# Nanobody edits against Sigma-70 region 2

The target is Sigma-70 region 2 from Actinomycetes.

Target sequence: MGDLDEAASVFTGVRPRLFGIAYRMLGSASEADGLLQDVWLRWQATDRSVVDNPGAFLATTTTRLAIDELRSARARRETYVGPWLRSRSTPARTRSWVPSAGRRWNSRS

Starting nanobody, numbered sequentially: QVQLVESGGALVQPGGSLRLSCAASGFTLRDWLVRWYRQAPGKEREWVAGMDSVSGSTSYEDSVKGRFTISRDDARNTVYLQMNSLKPEDTAVYYCNVLGYGSYWGQGTQVTVSS

Computed backbone of the complex, before any changes:
Amino acid sequence: MGDLDEAASVFTGVRPRLFGIAYRMLGSASEADGLLQDVWLRWQATDRSVVDNPGAFLATTTTRLAIDELRSARARRETYVGPWLRSRSTPARTRSWVPSAGRRWNSRS
Amino acid sequence: QVQLVESGGALVQPGGSLRLSCAASGFTLRDWLVRWYRQAPGKEREWVAGMDSVSGSTSYEDSVKGRFTISRDDARNTVYLQMNSLKPEDTAVYYCNVLGYGSYWGQGTQVTVSS
């Protein structure tokens, strides 16, 4: 079993919780799916041998990236009034892929 | 200040190819996530592809996997999206984005795939 296969398994196990964090903060399923792709990229780049609690690490990473997203989105809303506003009502249309290991941690729903 | 400028959007026929460019200035791409998004008329903006600038790891939305490739040229501080086998469903405004200490967007480039 390869190192990346193990990383994907860990990520898949916590993905529903990470999605919940991202969706609550961003208000869009499409944006949350995108953010989770970013979290996956960071996880791939991480020296996982020194991560004691993968779930906590991934949740923290998700929160930090979401905060970064919100900083510019909020600044943009203060400067622009228009289609860039974040919406709490979200279509149930979330068929975005997970990254290269997508088939292992599919979009079940 | 951080600036991103996209280019390369055009009208192409189904099956055609385009390469989008995103020139970054005001920062180096190191330690940033680089992303491409697209927004079709009447739809939410959706994530298309991403790259971790340090590791070079990439990921793609299912509908573009195998057809689209994200890459970068560090010397030119530029990110690319190579789009092959284009379909009418790929018609959208494509946006480049970087994520780090904040999220920064370009103004977008229009891609239209039509006969």

All structures and effects on binding are computed, not measured.

## Gly100Ile and Ser103Thr

This CDR3 mutant is a poorer predicted binder than the starting nanobody, which remains the working design. Originally, Gly100 grazes target Asp68, while Ser103 makes backbone hydrogen bonds with target Asp68 and Ser72. Branched side chains may crowd this close approach, but the mutant has no reliable pose to confirm it.

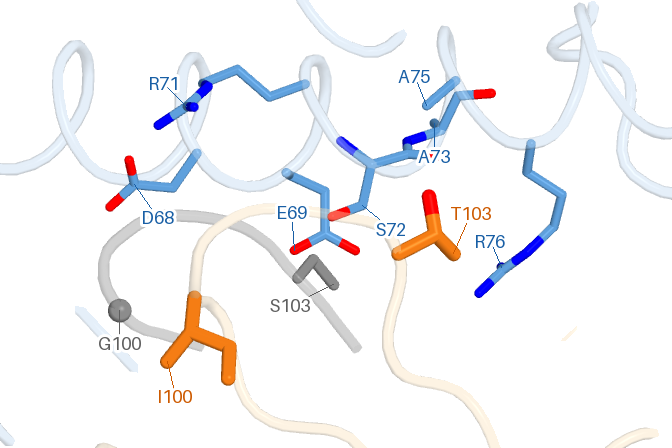
Gly100Ile and Ser103Thr near target Asp68, Glu69 and Ser72, with old side chains gray, new ones orange and target residues blue. The close-ups each come from a single predicted structure, whose polar contacts are dashed; the text counts only contacts that most of the models share.

## Leu33Tyr and Tyr104Thr

Predicted binding weakens, and both edits are dropped. Leu33 in CDR1 lies against target Asp38, Leu41, Arg42 and Leu65, whereas Tyr104 in CDR3 only brushes target Ser72. A ring at 33 may be too bulky, though the mutant cannot be placed with confidence.

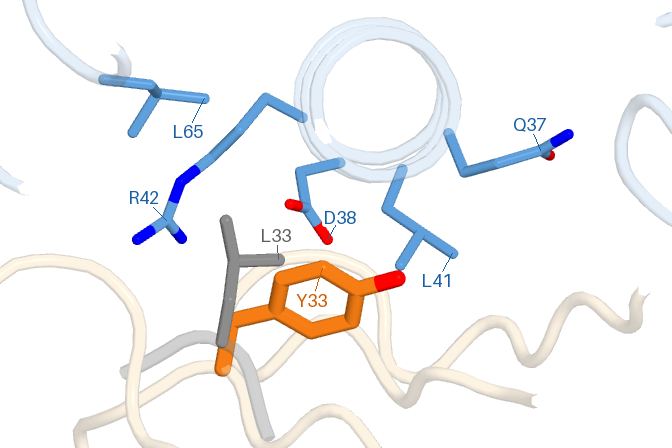
Leu33Tyr beside target Asp38, Leu41, Arg42 and Leu65.

## Leu33Ile, Ser57Ile and Ser103Arg

This mutant is predicted to bind more tightly and becomes the working design. Ile33 retains packing against target Asp38 and Arg42. In CDR2, where serine made only glancing contact, Ile57 rests on target Leu41, Gln44 and Ala45, plausibly burying more nonpolar surface. As the pose shifts, Arg103 trades the serine's contacts for a salt bridge to target Glu31 and a hydrogen bond to the backbone of target Leu26. The binder's Gly100 and Gly102 gain backbone hydrogen bonds to target Glu69. No single edit can be credited.

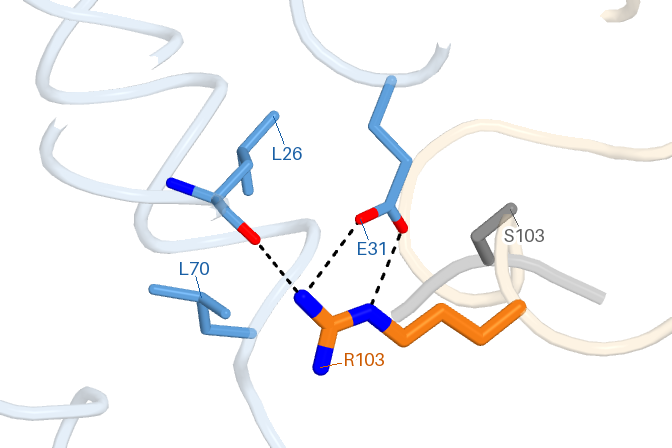
Ser103Arg with target Leu26, Glu31 and Leu70.

## Ser53Gly and Val54Arg

The result is a better predicted binder, and both CDR2 edits are kept. Neither position touches the target consistently before or after, so local contacts do not explain the gain. The effect may be indirect, since the pose moves and the binder's Tyr101 comes to lie against target Arg76.

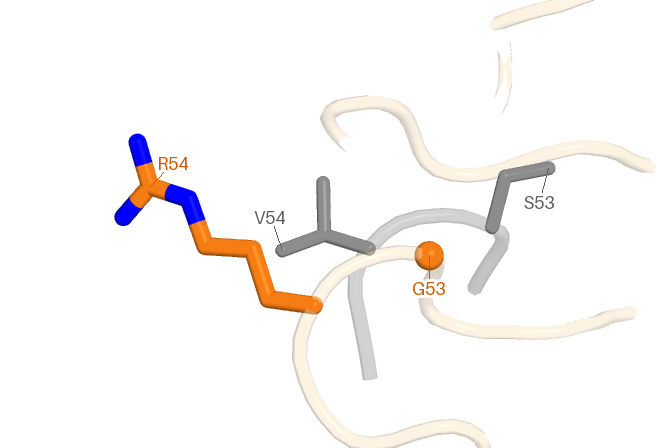
Ser53Gly and Val54Arg, with no target residue close enough to draw.

## Ile57Asn and Tyr101Phe

This mutant is predicted to bind much more weakly and is set aside. Polar Asn57 gives up the isoleucine's packing on target Gln44 and Ala45. Phe101, lacking the hydroxyl, loses the tyrosine's hydrogen bond to target Arg76 and its packing on Arg76 and Tyr80. The shifted pose also breaks the salt bridge from binder Asp52 to target Arg42.

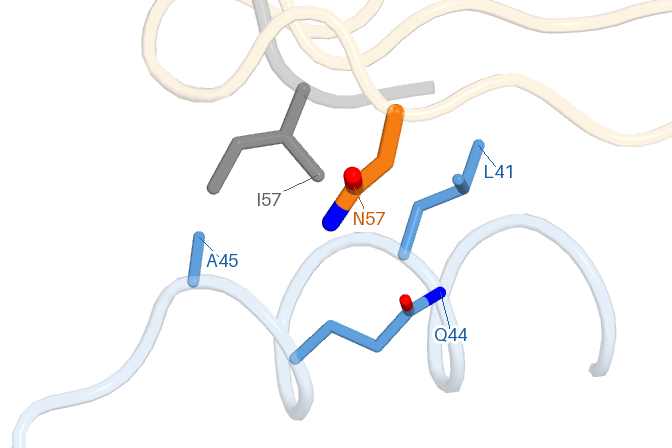
Ile57Asn near target Leu41, Gln44 and Ala45.

## Gly50Tyr, Met51Ile and Thr58Val

These CDR2 edits give a far poorer predicted binder and are discarded. All three original residues skim target Leu41. A tyrosine may not fit where glycine sat, but no dependable pose emerges to test that idea.

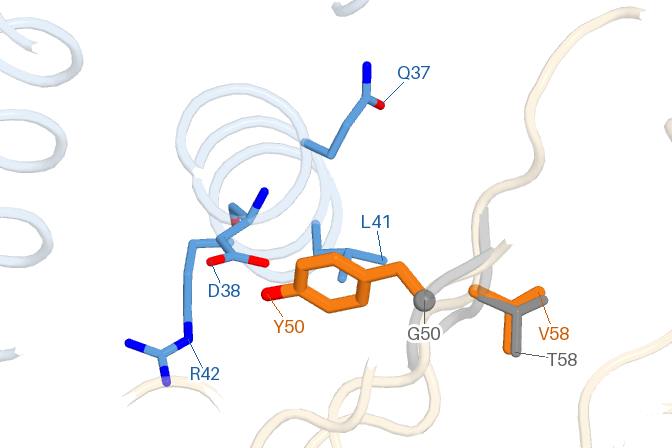
Gly50Tyr and Thr58Val, with target Gln37, Asp38, Leu41 and Arg42.

## Trp32Phe and Arg103Ser

Tighter binding is predicted, and the working design takes both edits. Phe32 in CDR1 lightly touches target Arg42, where tryptophan had no stable contact. The restored Ser103 gives up the salt bridge to target Glu31, but pairs backbone to backbone with target Asp68 and hydrogen-bonds to Glu69.

In the new pose, binder Ile33 reaches target Leu65 and binder Arg35 forms a salt bridge with target Glu69. These gains may outweigh the loss of the CDR3 glycines' hydrogen bonds and of binder Tyr101's packing on target Arg76.

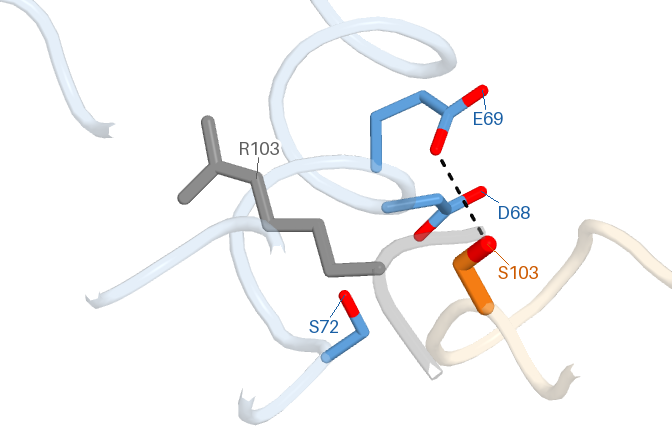
Arg103Ser beside target Asp68, Glu69 and Ser72.

## Arg35Glu and Ser55Trp

Predicted binding falls sharply, so neither edit stays. Arg35 in CDR1 bridges target Asp38 and Glu69, and a glutamate would be expected to repel both. Trp55 adds bulk where serine just reaches target Ala45. With no trustworthy pose, charge reversal is a likely but unproven cause.

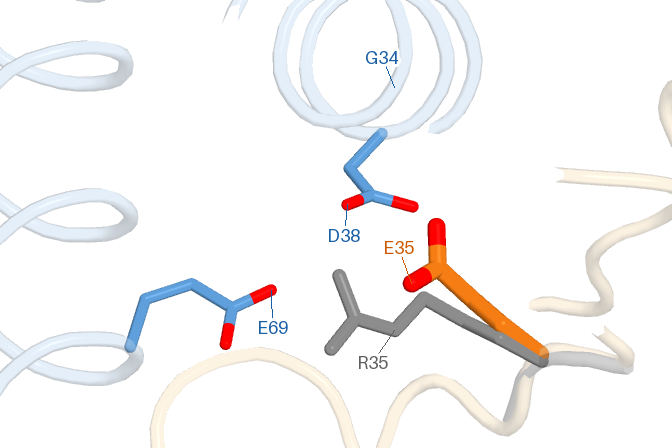
Arg35Glu with target Gly34, Asp38 and Glu69.

## Tyr101Leu and Ser103Leu

The mutant is a much poorer predicted binder and is not kept. Leu101 loses the tyrosine's backbone hydrogen bond to target Asp68. Leu103 replaces the serine's bonds to target Asp68 and Glu69 with a backbone bond to Ser72. Nonpolar side chains seem ill suited to this acidic patch, and the binder's Asp52 also parts from target Arg42.

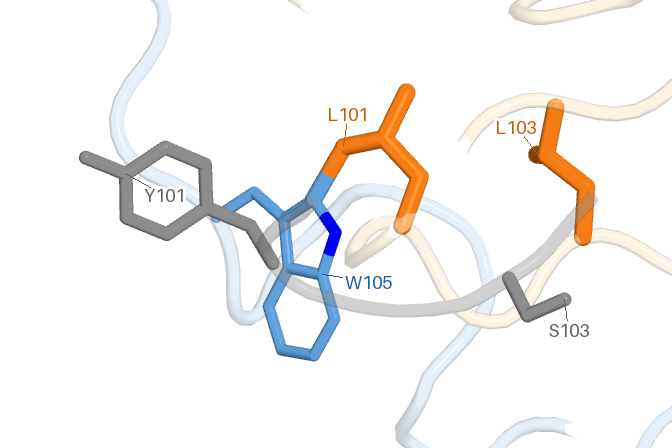
Tyr101Leu and Ser103Leu, with target Trp105.

## Asp31Arg and Gly50Ser

Much weaker binding is predicted, leaving the working design unchanged. Asp31 in CDR1 sits at the edge of target Arg42, where another arginine could be repelled. Ser50, like the earlier tyrosine, adds a side chain near target Leu41. The pose is too uncertain to distinguish these explanations.

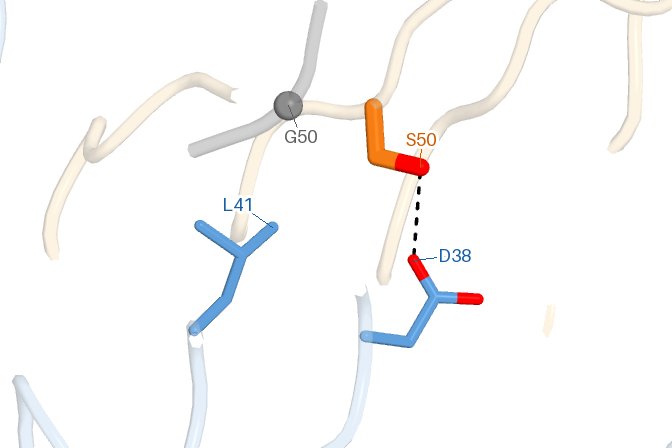
Gly50Ser near target Asp38 and Leu41.

## Phe32Glu, Ile33Asn and Ile57Met

This combination is a far poorer predicted binder and is dropped. Glu32 moves from target Arg42 to a salt bridge with Arg74. Asn33 hydrogen-bonds to target Asp38 but loses the packing on Arg42 and Leu65, while Met57 still covers target Gln44 and Ala45. The shift also brings binder Arg54 near the like charge of target Arg42. The new polar contacts apparently fail to compensate.

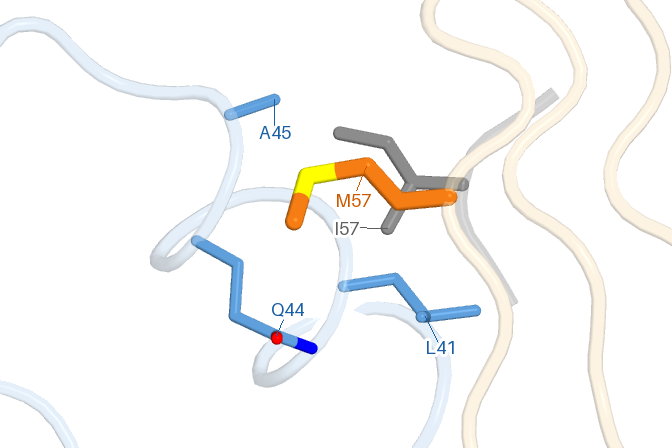
Ile57Met with target Leu41, Gln44 and Ala45.

## Phe32Trp and Ile57Ser

Restoring these starting residues greatly weakens predicted binding, and neither is retained. Trp32 grazes target Arg42 just as phenylalanine does, but Ser57 no longer packs against target Gln44 and Ala45. That loss is a plausible cause, along with a broken hydrogen bond from framework Trp47 to target Asp38.

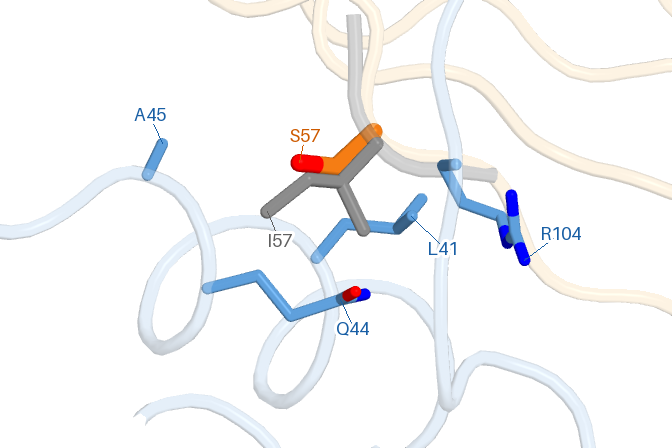
Ile57Ser near target Leu41, Gln44, Ala45 and Arg104.

## Tyr101Lys and Ser103Arg

The mutant is predicted to bind far more weakly and is discarded. Although both new residues are positive, neither forms a salt bridge. Lys101 only brushes target Ser72 and Arg103 only target Arg76, and the former hydrogen bonds to target Asp68 and Glu69 disappear. Complementary charge alone seems insufficient here.

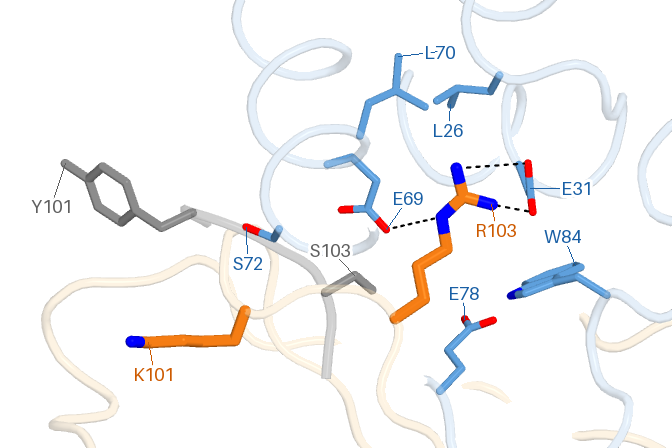
Tyr101Lys and Ser103Arg, with target Glu31, Glu69 and Ser72.

## Phe32Trp, Ile33Leu and Ile57Ser

A much poorer predicted binder results, so the working design stands. Leu33 adds target Leu41 to the isoleucine's contacts, Trp32 stays peripheral, and Ser57 again loses the packing on target Gln44 and Ala45. Leucine at 33 thus does not rescue the Phe32Trp and Ile57Ser pair.

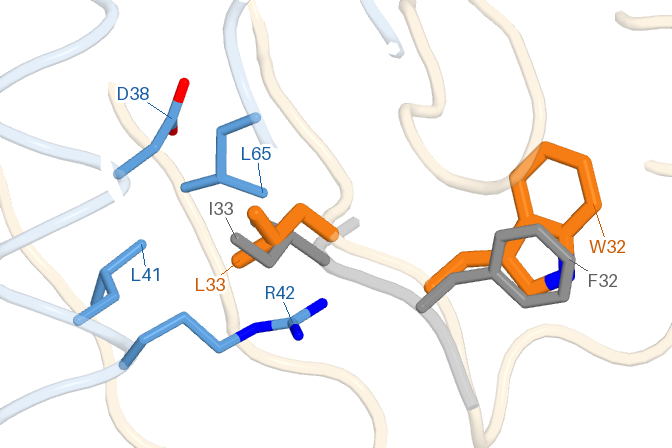
Phe32Trp and Ile33Leu, with target Asp38, Leu41, Arg42 and Leu65.

## Ile57Leu and Gly102Ala

Despite their modest size, these edits weaken predicted binding greatly and are dropped. Leu57 keeps the packing on target Gln44 and Ala45, and Ala102 presses against target Arg71, which glycine only skimmed. These contacts do not explain the decline, though the pose shifts and binder Trp47 loses its hydrogen bond to target Asp38.

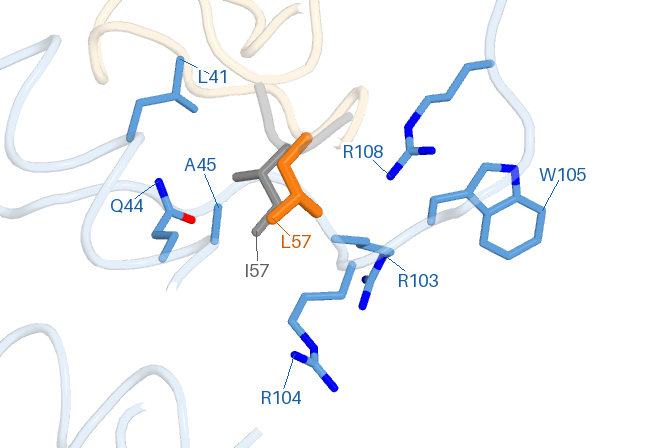
Ile57Leu beside target Leu41, Gln44 and Ala45.

## Ile57Ala and Ser103Arg

This mutant is predicted to bind more weakly and is not adopted. The shorter Ala57 keeps target Gln44 but loses Ala45. Arg103 leaves target Asp68 and regains its contacts with target Glu31 and Leu26. Meanwhile, binder Ile33 loses target Leu65, and binder Trp47 loses target Gly34 and Asp38, which may outweigh the recovered salt bridge.

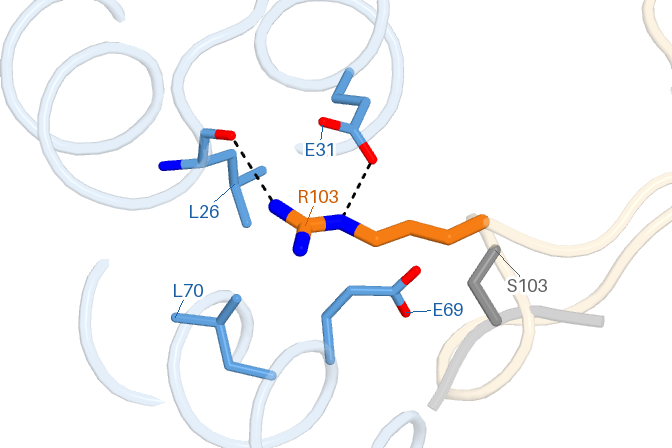
Ser103Arg with target Leu26, Glu31 and Glu69.

## Asp52Asn, Gly100Ala and Ser103Asn

Far weaker binding is predicted, and the edits are discarded. Asn52 lacks the charge needed for the salt bridge to target Arg42, while Ala100 and Asn103 enlarge residues next to target Asp68. Any of these could matter, as the mutant has no reliable pose.

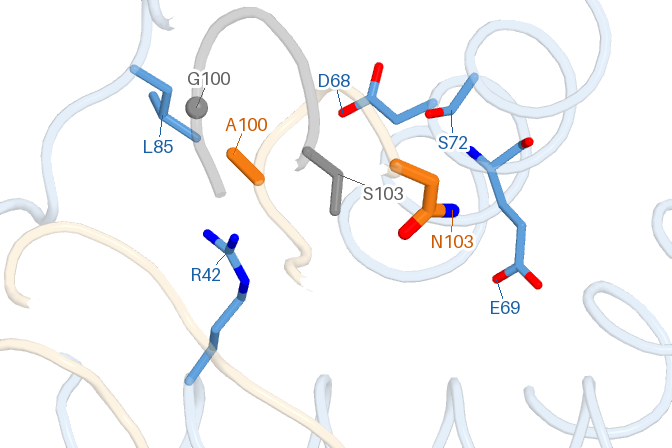
Gly100Ala and Ser103Asn, with target Asp68, Glu69 and Ser72.

## What the predictions favor

The best design carries Trp32Phe, Leu33Ile, Ser53Gly, Val54Arg and Ser57Ile. It is a far better predicted binder than the start, with a moderately confident interface.

Final sequence: QVQLVESGGALVQPGGSLRLSCAASGFTLRDFIVRWYRQAPGKEREWVAGMDGRSGITSYEDSVKGRFTISRDDARNTVYLQMNSLKPEDTAVYYCNVLGYGSYWGQGTQVTVSS

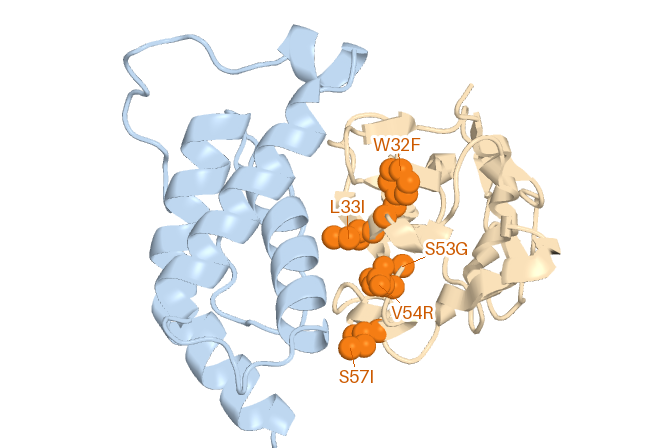
The final complex, with the target pale blue, the binder pale orange and the changed side chains as orange spheres.

Because edits always came in groups, preferences at individual positions are inferences. The predictions favor aliphatic packing: binder Ile33 on target Asp38, Arg42 and Leu65, binder Ile57 on target Gln44 and Ala45, and binder Leu99 on target Leu65, Asp68 and Glu69. Every mutant replacing Ile57 does worse, even with leucine or methionine, so its shape may matter.

The modelled interface pairs a positive binder residue, Arg35, with target Asp38 and Glu69, and a negative one, Asp52, with target Arg42. Binder Trp47 adds a hydrogen bond to target Asp38. In CDR3, Tyr101 and a small polar Ser103 hold target Asp68 through the backbone, while arginine at 103 helps or hinders only as part of particular combinations.

The predictions argue against removing the binder's charges at 35 and 52, placing aromatic or polar residues at 33, replacing Tyr101, or adding side chains to its glycines at 50, 100 and 102.